# A nanobody against Burkholderiales acetaldehyde dehydrogenase

The target is acetaldehyde dehydrogenase from Burkholderiales, or possibly one domain of it.

Target sequence: MTSTREAVVATPHALRVIGELQQRHGALMFYQSHGCCDGSTPMCFVQGEMGLNASDVLLGQIGGVPFYASEAQAEYLQATQLVIDVGQGSLGTFSLEDADGLHFKALSRLWPEPEALPEAQPPRG

Starting nanobody, numbered sequentially along the chain: QVQLQESGGGLVQAGGSLRLSCAASGYNFENSNSGWYRQAPGKEREFVAAIGRLGTTLYADSVKGRFTISRDNAKNTVYLQMNSLKPEDTAVYYCAAADPGDAHPKYWGQGTQVTVSS

Structure prediction before any mutation:
Amino acid sequence: MTSTREAVVATPHALRVIGELQQRHGALMFYQSHGCCDGSTPMCFVQGEMGLNASDVLLGQIGGVPFYASEAQAEYLQATQLVIDVGQGSLGTFSLEDADGLHFKALSRLWPEPEALPEAQPPRG
Amino acid sequence: QVQLQESGGGLVQAGGSLRLSCAASGYNFENSNSGWYRQAPGKEREFVAAIGRLGTTLYADSVKGRFTISRDNAKNTVYLQMNSLKPEDTAVYYCAAADPGDAHPKYWGQGTQVTVSS
Repeated sequence: MTSTREAVVATPHALRVIGELQQRHGALMFYQSHGCCDGSTPMCFVQGEMGLNASDVLLGQIGGVPFYASEAQAEYLQATQLVIDVGQGSLGTFSLEDADGLHFKALSRLWPEPEALPEAQPPRG
Repeated sequence: QVQLQESGGGLVQAGGSLRLSCAASGYNFENSNSGWYRQAPGKEREFVAAIGRLGTTLYADSVKGRFTISRDNAKNTVYLQMNSLKPEDTAVYYCAAADPGDAHPKYWGQGTQVTVSS
């Protein structure tokens, strides 16, 4: 195993829920939604149920499940590690865990030794 | 103009069946997630079932084994087959859909009443 630095990781509780969803549904995928207003929500689908744009980025994997985000979200998160956890309660979304009365949630944290920030990039669109 | 129109609600005795339909127009139906929610008087709207663009289905625990969601892309229609109905299933049922690439319901129908008598 040669993992140097993971942009996205999951708590033990999230890994357990991911494993249960994999057993029930097969191959999965995550997409970090921009969310409305104050935040973004990780959303879980069967692989392929969420259509990816050409500009979407693979941030990494959690529990063996690919985790995607928009290019803009990936740029925003460059200096941070995204930690995926599970909360109690349905948020009323189409995410797979919502049917079990759960919701995935994300927290950003700085890495202990942040990588150098990239040079400024042009605004998108 | 995006429109979702439910039909098929009504009064039924406990143990009976109903089939709800949701006709969709004005958006990319075949690439969107669709679902059914319900709201009983004095309660918050709750998730019932969802179906994805590839046909993956989800159900609330309270309806598993009794309700079946399906879709027909040729007719731009989502169905909810409700069997073994209980008085607790009494509610207004709403069809909902998200934009492609999103899981947050954005478009909603006006609702259809389902009443299950004991």

All structures and binding outcomes here come from computation, and none has been measured.

## The CDR2 and CDR3 loops

The first candidate, G55N, has weaker predicted binding than its parent, the starting design. The binder's G55, in CDR2, hydrogen-bonds through its backbone to the target's E49. The variant cannot be placed reliably on the target, so the cause is uncertain, but asparagine may disfavor a backbone shape that comes easily to glycine.

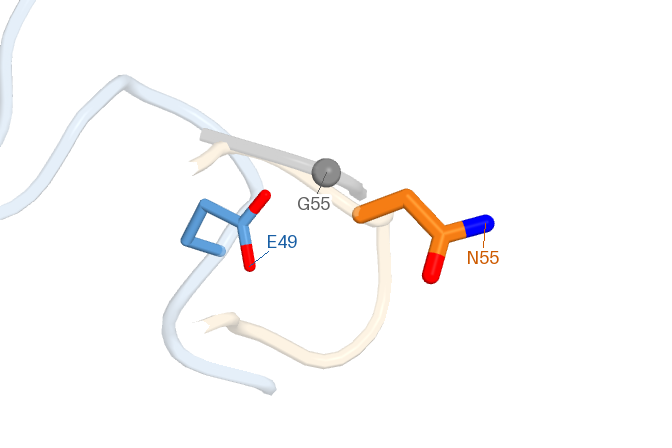
G55N beside the target's E49, with the old residue in gray, the new one in orange and the target in blue. In every panel, a dashed line is a polar contact in that particular model; the text counts only contacts that most of the models share.

With G101N, predicted binding rises. This CDR3 position goes from grazing the target's M50 to resting against it, and the binder's H104 gains a hydrogen bond to the target's T41. The added side chain probably helps seat the loop. This candidate becomes the parent.

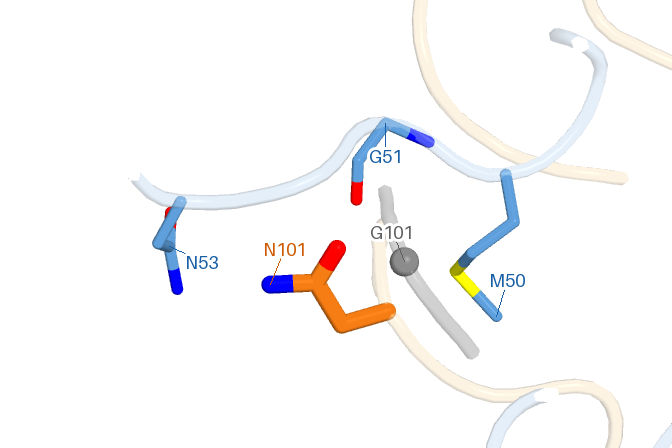
G101N with the target's M50, G51 and N53.

Next comes H104R, which leaves modelled binding about the same. In CDR3, histidine hydrogen-bonds to the target's T41 and lies against T41 and T93, while arginine only brushes S33, G39, M43 and T93. The histidine's contacts seem dispensable, but the swap offers no gain and the parent stands.

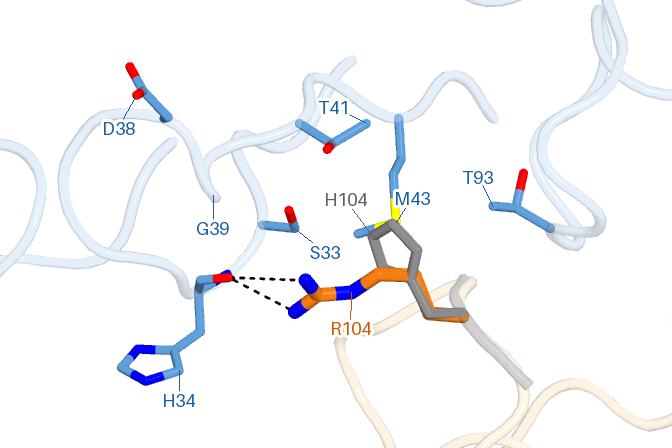
H104R among the target's S33, G39, T41, M43 and T93.

Carrying G52P, the binder is expected to bind less readily. Proline fits more closely against the target's E49 than glycine does, so contact alone doesn't explain the loss. Its ring restricts the backbone and removes an amide hydrogen, which may not suit CDR2. Glycine stays.

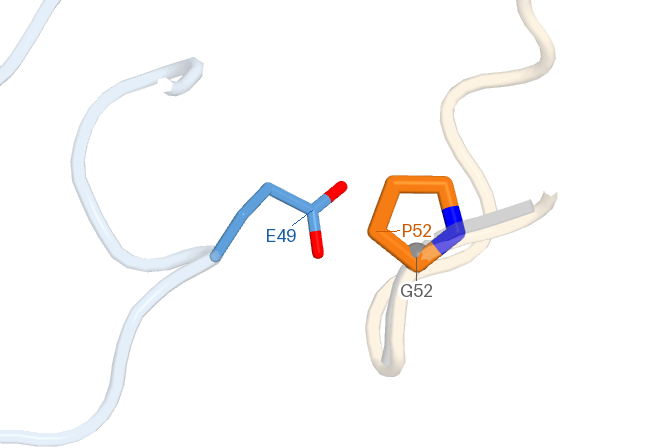
G52P next to the target's E49.

The N101I variant probably binds worse, according to the prediction, and is set aside. Asparagine sits against the target's M50, whereas the isoleucine variant yields no trustworthy complex. Since asparagine outperforms both glycine and isoleucine, this CDR3 site may prefer a modest polar side chain to a branched, greasy one.

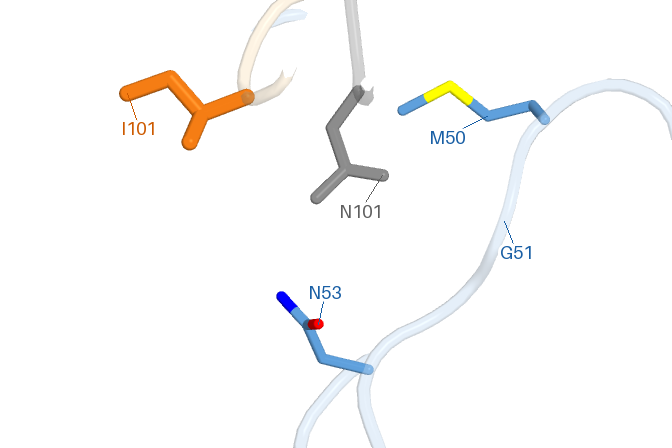
N101I with the target's M50, G51 and N53.

## CDR2 alongside the target's E49

The G55V variant is predicted to show weaker binding than the parent. Glycine and valine both just skim the target's E49 here, and the binder's H104 loses its hydrogen bond to the target's T41. With asparagine also unfavorable, position 55 seems to need glycine's backbone freedom, and glycine is kept.

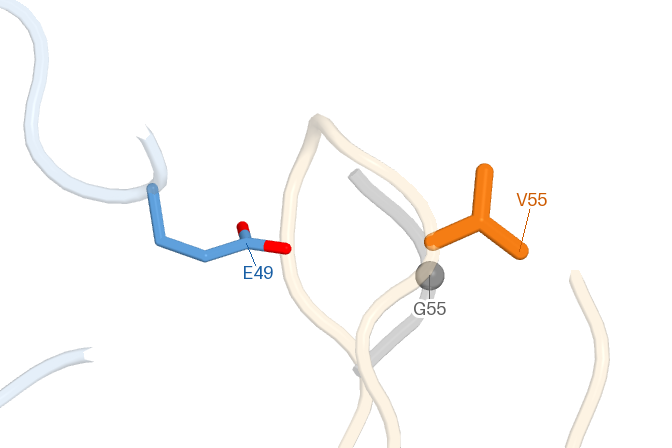
G55V beside the target's E49.

The computed effect of T56L is a large drop in binding. The binder's threonine nestles against the target's V46 and E49, hydrogen-bonding to E49 through both backbone and side chain. Leucine is bulkier and has no hydroxyl to offer the carboxylate. Either change could matter, but no dependable structure emerges to tell. Threonine remains.

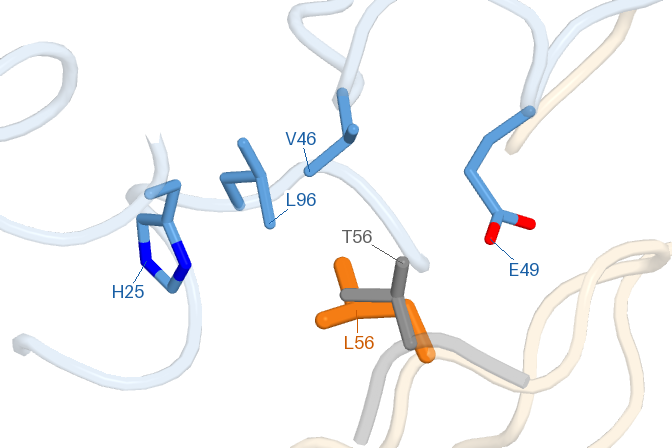
T56L with the target's H25, V46, E49 and L96.

## Around the target's F94 and M43

With G35W, predicted binding falls steeply. The binder's G35, in CDR1, makes only glancing contact with the target's F94, and the variant has no convincing bound arrangement. Tryptophan likely crowds the space that F94 occupies, so the parent keeps its glycine.

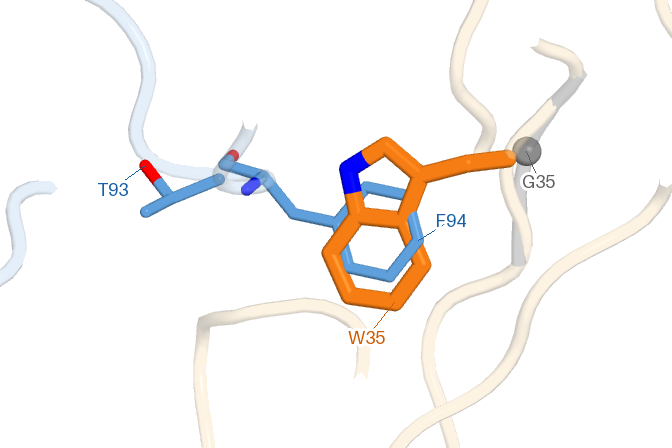
G35W laid onto the parent's pose, with the target's T93 and F94.

Here the substitution is A50Y, and it enhances modelled binding. Like alanine, this CDR2 tyrosine touches the target's F94, but it also hydrogen-bonds to E49. A ring tipped with a hydroxyl plausibly suits a site between an aromatic residue and an acidic one.

The neighbors adjust too. The binder's N33 gains a hydrogen bond to the target's E49 backbone, and its P100 forms a backbone bond with the target's G51. Meanwhile, the binder's R53 loses its backbone bond to E49, T56 eases away from E49, and H104 lets go of T41. The candidate, G101N+A50Y, is the new parent.

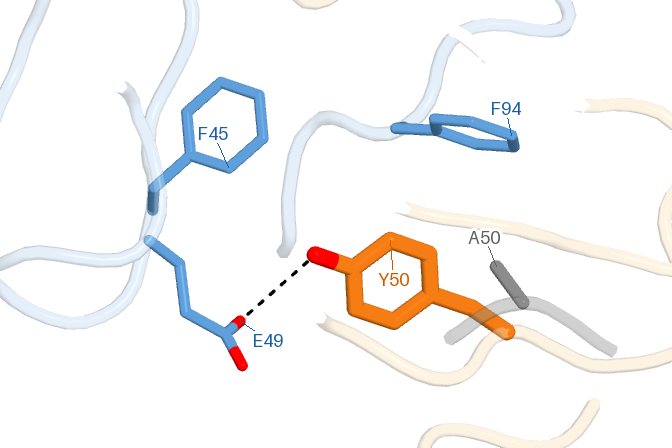
A50Y with the target's F45, E49 and F94.

Given H104R, this parent is expected to bind much as before. Histidine now only grazes the target's M43 and T93, and arginine settles against M43. Level outcomes in both backgrounds suggest that this CDR3 position is tolerant. Histidine is retained.

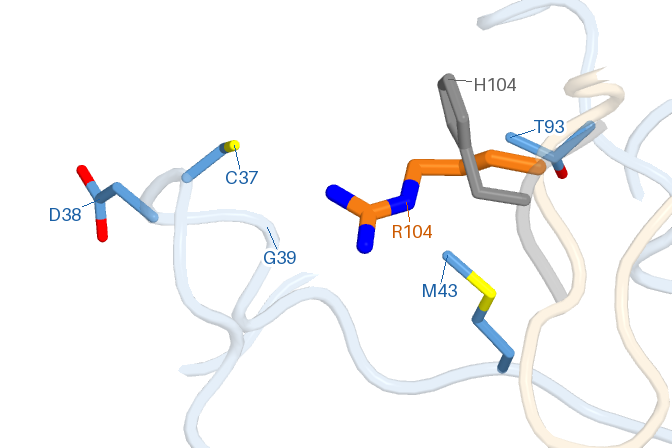
H104R near the target's D38, G39, M43 and T93.

The N33Y variant is predicted to bind about equally well. In CDR1, asparagine touches the target's F94 and hydrogen-bonds to the E49 backbone. Tyrosine gives up that bond but lies against both F45 and F94. The binder's Y50 switches its hydrogen bond from E49 to the F94 backbone, R53 and T56 regain contacts with E49, and P100 loses its bond to the target's G51. Gains and losses appear to cancel, and the parent is unchanged.

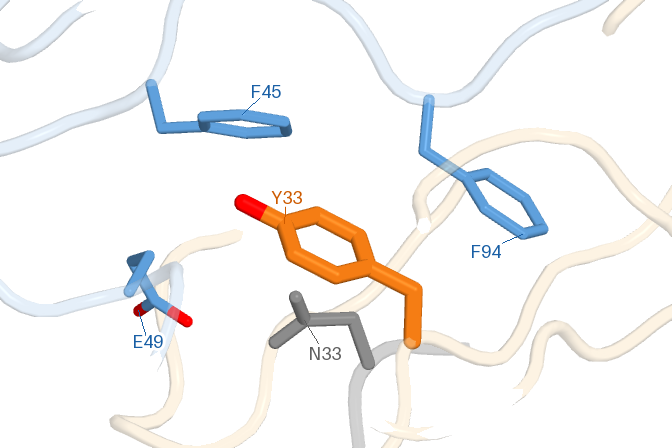
N33Y with the target's F45, E49 and F94.

The N33R variant is expected to show far weaker binding. Arginine keeps the hydrogen bond to the target's E49 backbone and touches F45 and F94. The binder's Y37 gains a bond to the target's T93 backbone, and R53 and T56 regain contacts with E49, while G55 and P100 lose their backbone bonds. These trades don't readily explain so large a drop. Since neutral asparagine and tyrosine both fit, burying a charge beside the phenylalanines may be the cost. Asparagine stays.

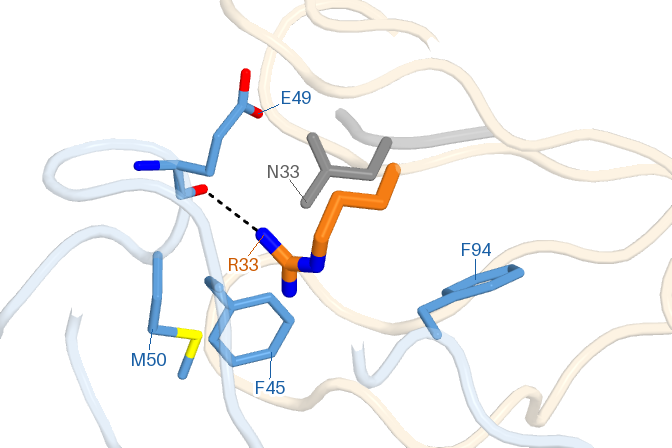
N33R with the target's F45, E49, M50 and F94.

## Side chains in CDR2 and CDR3

The computed effect of T56V is reduced binding. Valine, close to threonine in shape, keeps the contact with the target's V46 and the backbone bond to E49, and leans against E49. The side-chain hydrogen bond disappears, however, and the binder's N33 and G55 lose their own bonds to E49. Together with leucine's result, this points to the hydroxyl as important, with extra bulk perhaps a further penalty. Threonine is kept.

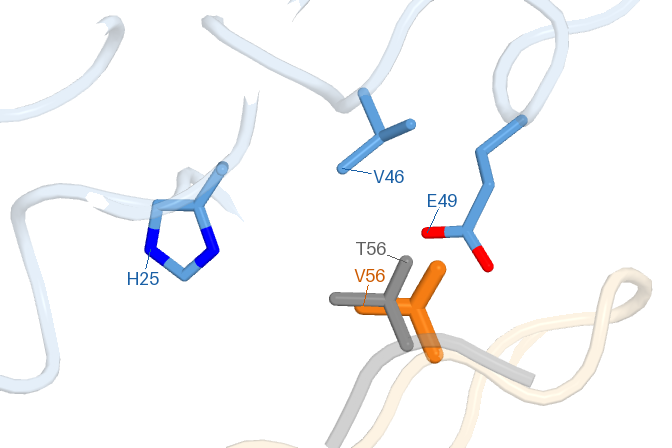
T56V with the target's H25, V46 and E49.

With R53K, predicted binding rises. Both CDR2 side chains lie against the target's E49, but lysine drops arginine's hydrogen bond to the G48 backbone. The contacts don't account for the gain, though a slimmer positive group may fit more easily beside the glutamate. This candidate becomes the parent.

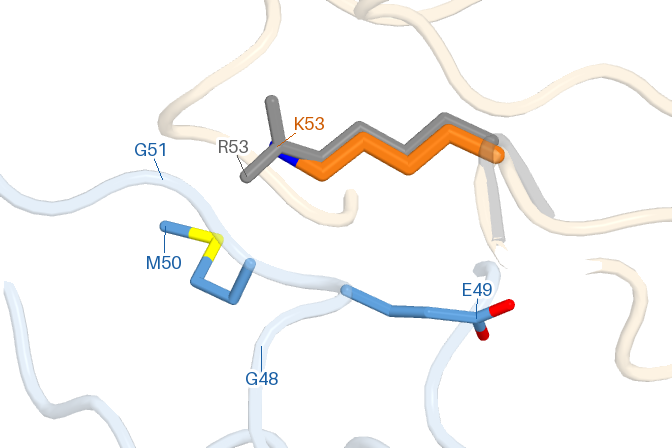
R53K with the target's G48, E49, M50 and G51.

Now comes A103G, which improves modelled binding. In CDR3, alanine presses against the target's M43 and F45 and forms a backbone-to-backbone hydrogen bond with F94. Glycine keeps only that bond. Shedding the methyl group may relieve crowding or let the backbone pair more comfortably. The substitution is carried forward.

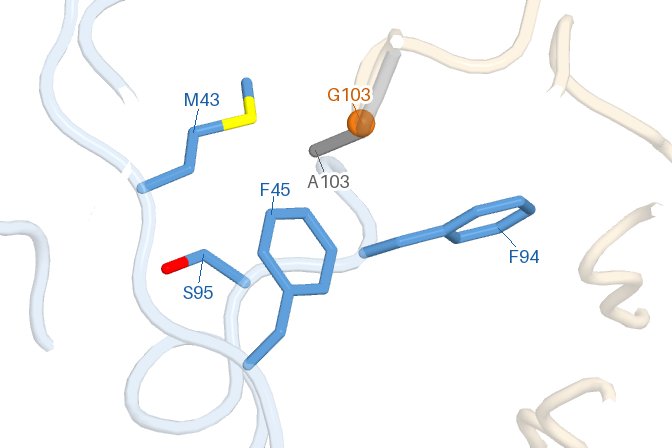
A103G with the target's M43, F45, F94 and S95.

## The interface as a whole

The best design is G101N+A50Y+R53K+A103G. Its predicted binding is far better than the starting nanobody's, and its interface is modelled with confidence.

Final sequence: QVQLQESGGGLVQAGGSLRLSCAASGYNFENSNSGWYRQAPGKEREFVAYIGKLGTTLYADSVKGRFTISRDNAKNTVYLQMNSLKPEDTAVYYCAAADPNDGHPKYWGQGTQVTVSS

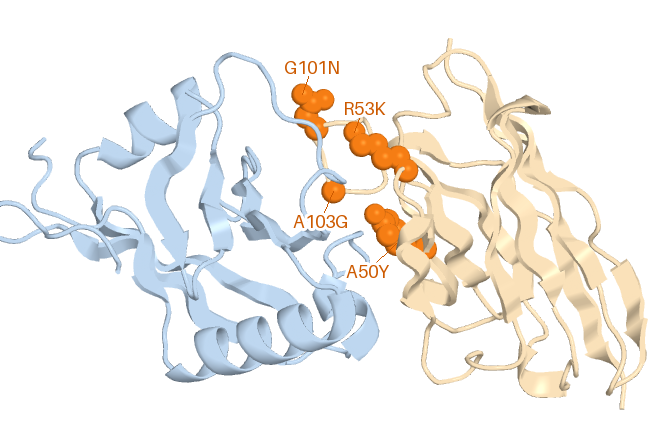
The final complex, with the target in pale blue, the binder in pale orange and the side chains that differ from the start as orange spheres.

The predictions favor a binder that grips two loop residues of the target, F94 and E49. The binder's N33, Y37, Y50, A98 and P105 surround F94, while G103 pairs with its backbone. E49 takes hydrogen bonds from the hydroxyls of Y50 and T56, from N33, and from the backbone of L54, G55 and T56, with K53 alongside. At the margins, the binder's F47 and L58 cover a hydrophobic patch formed by the target's L96 and A99, and its P100 and N101 hydrogen-bond to the target's G51 and N53.

On the binder, the modelled preferences are tyrosine at 50, lysine at 53, threonine at 56, asparagine at 101, and glycine at 35, 52, 55 and 103. Position 33 accepts asparagine or tyrosine, and 104 accepts histidine or arginine. The predictions advise against crowding F94 from position 35, putting arginine at 33, restricting the CDR2 glycines, or replacing the polar side chains at 56 and 101 with hydrophobic ones.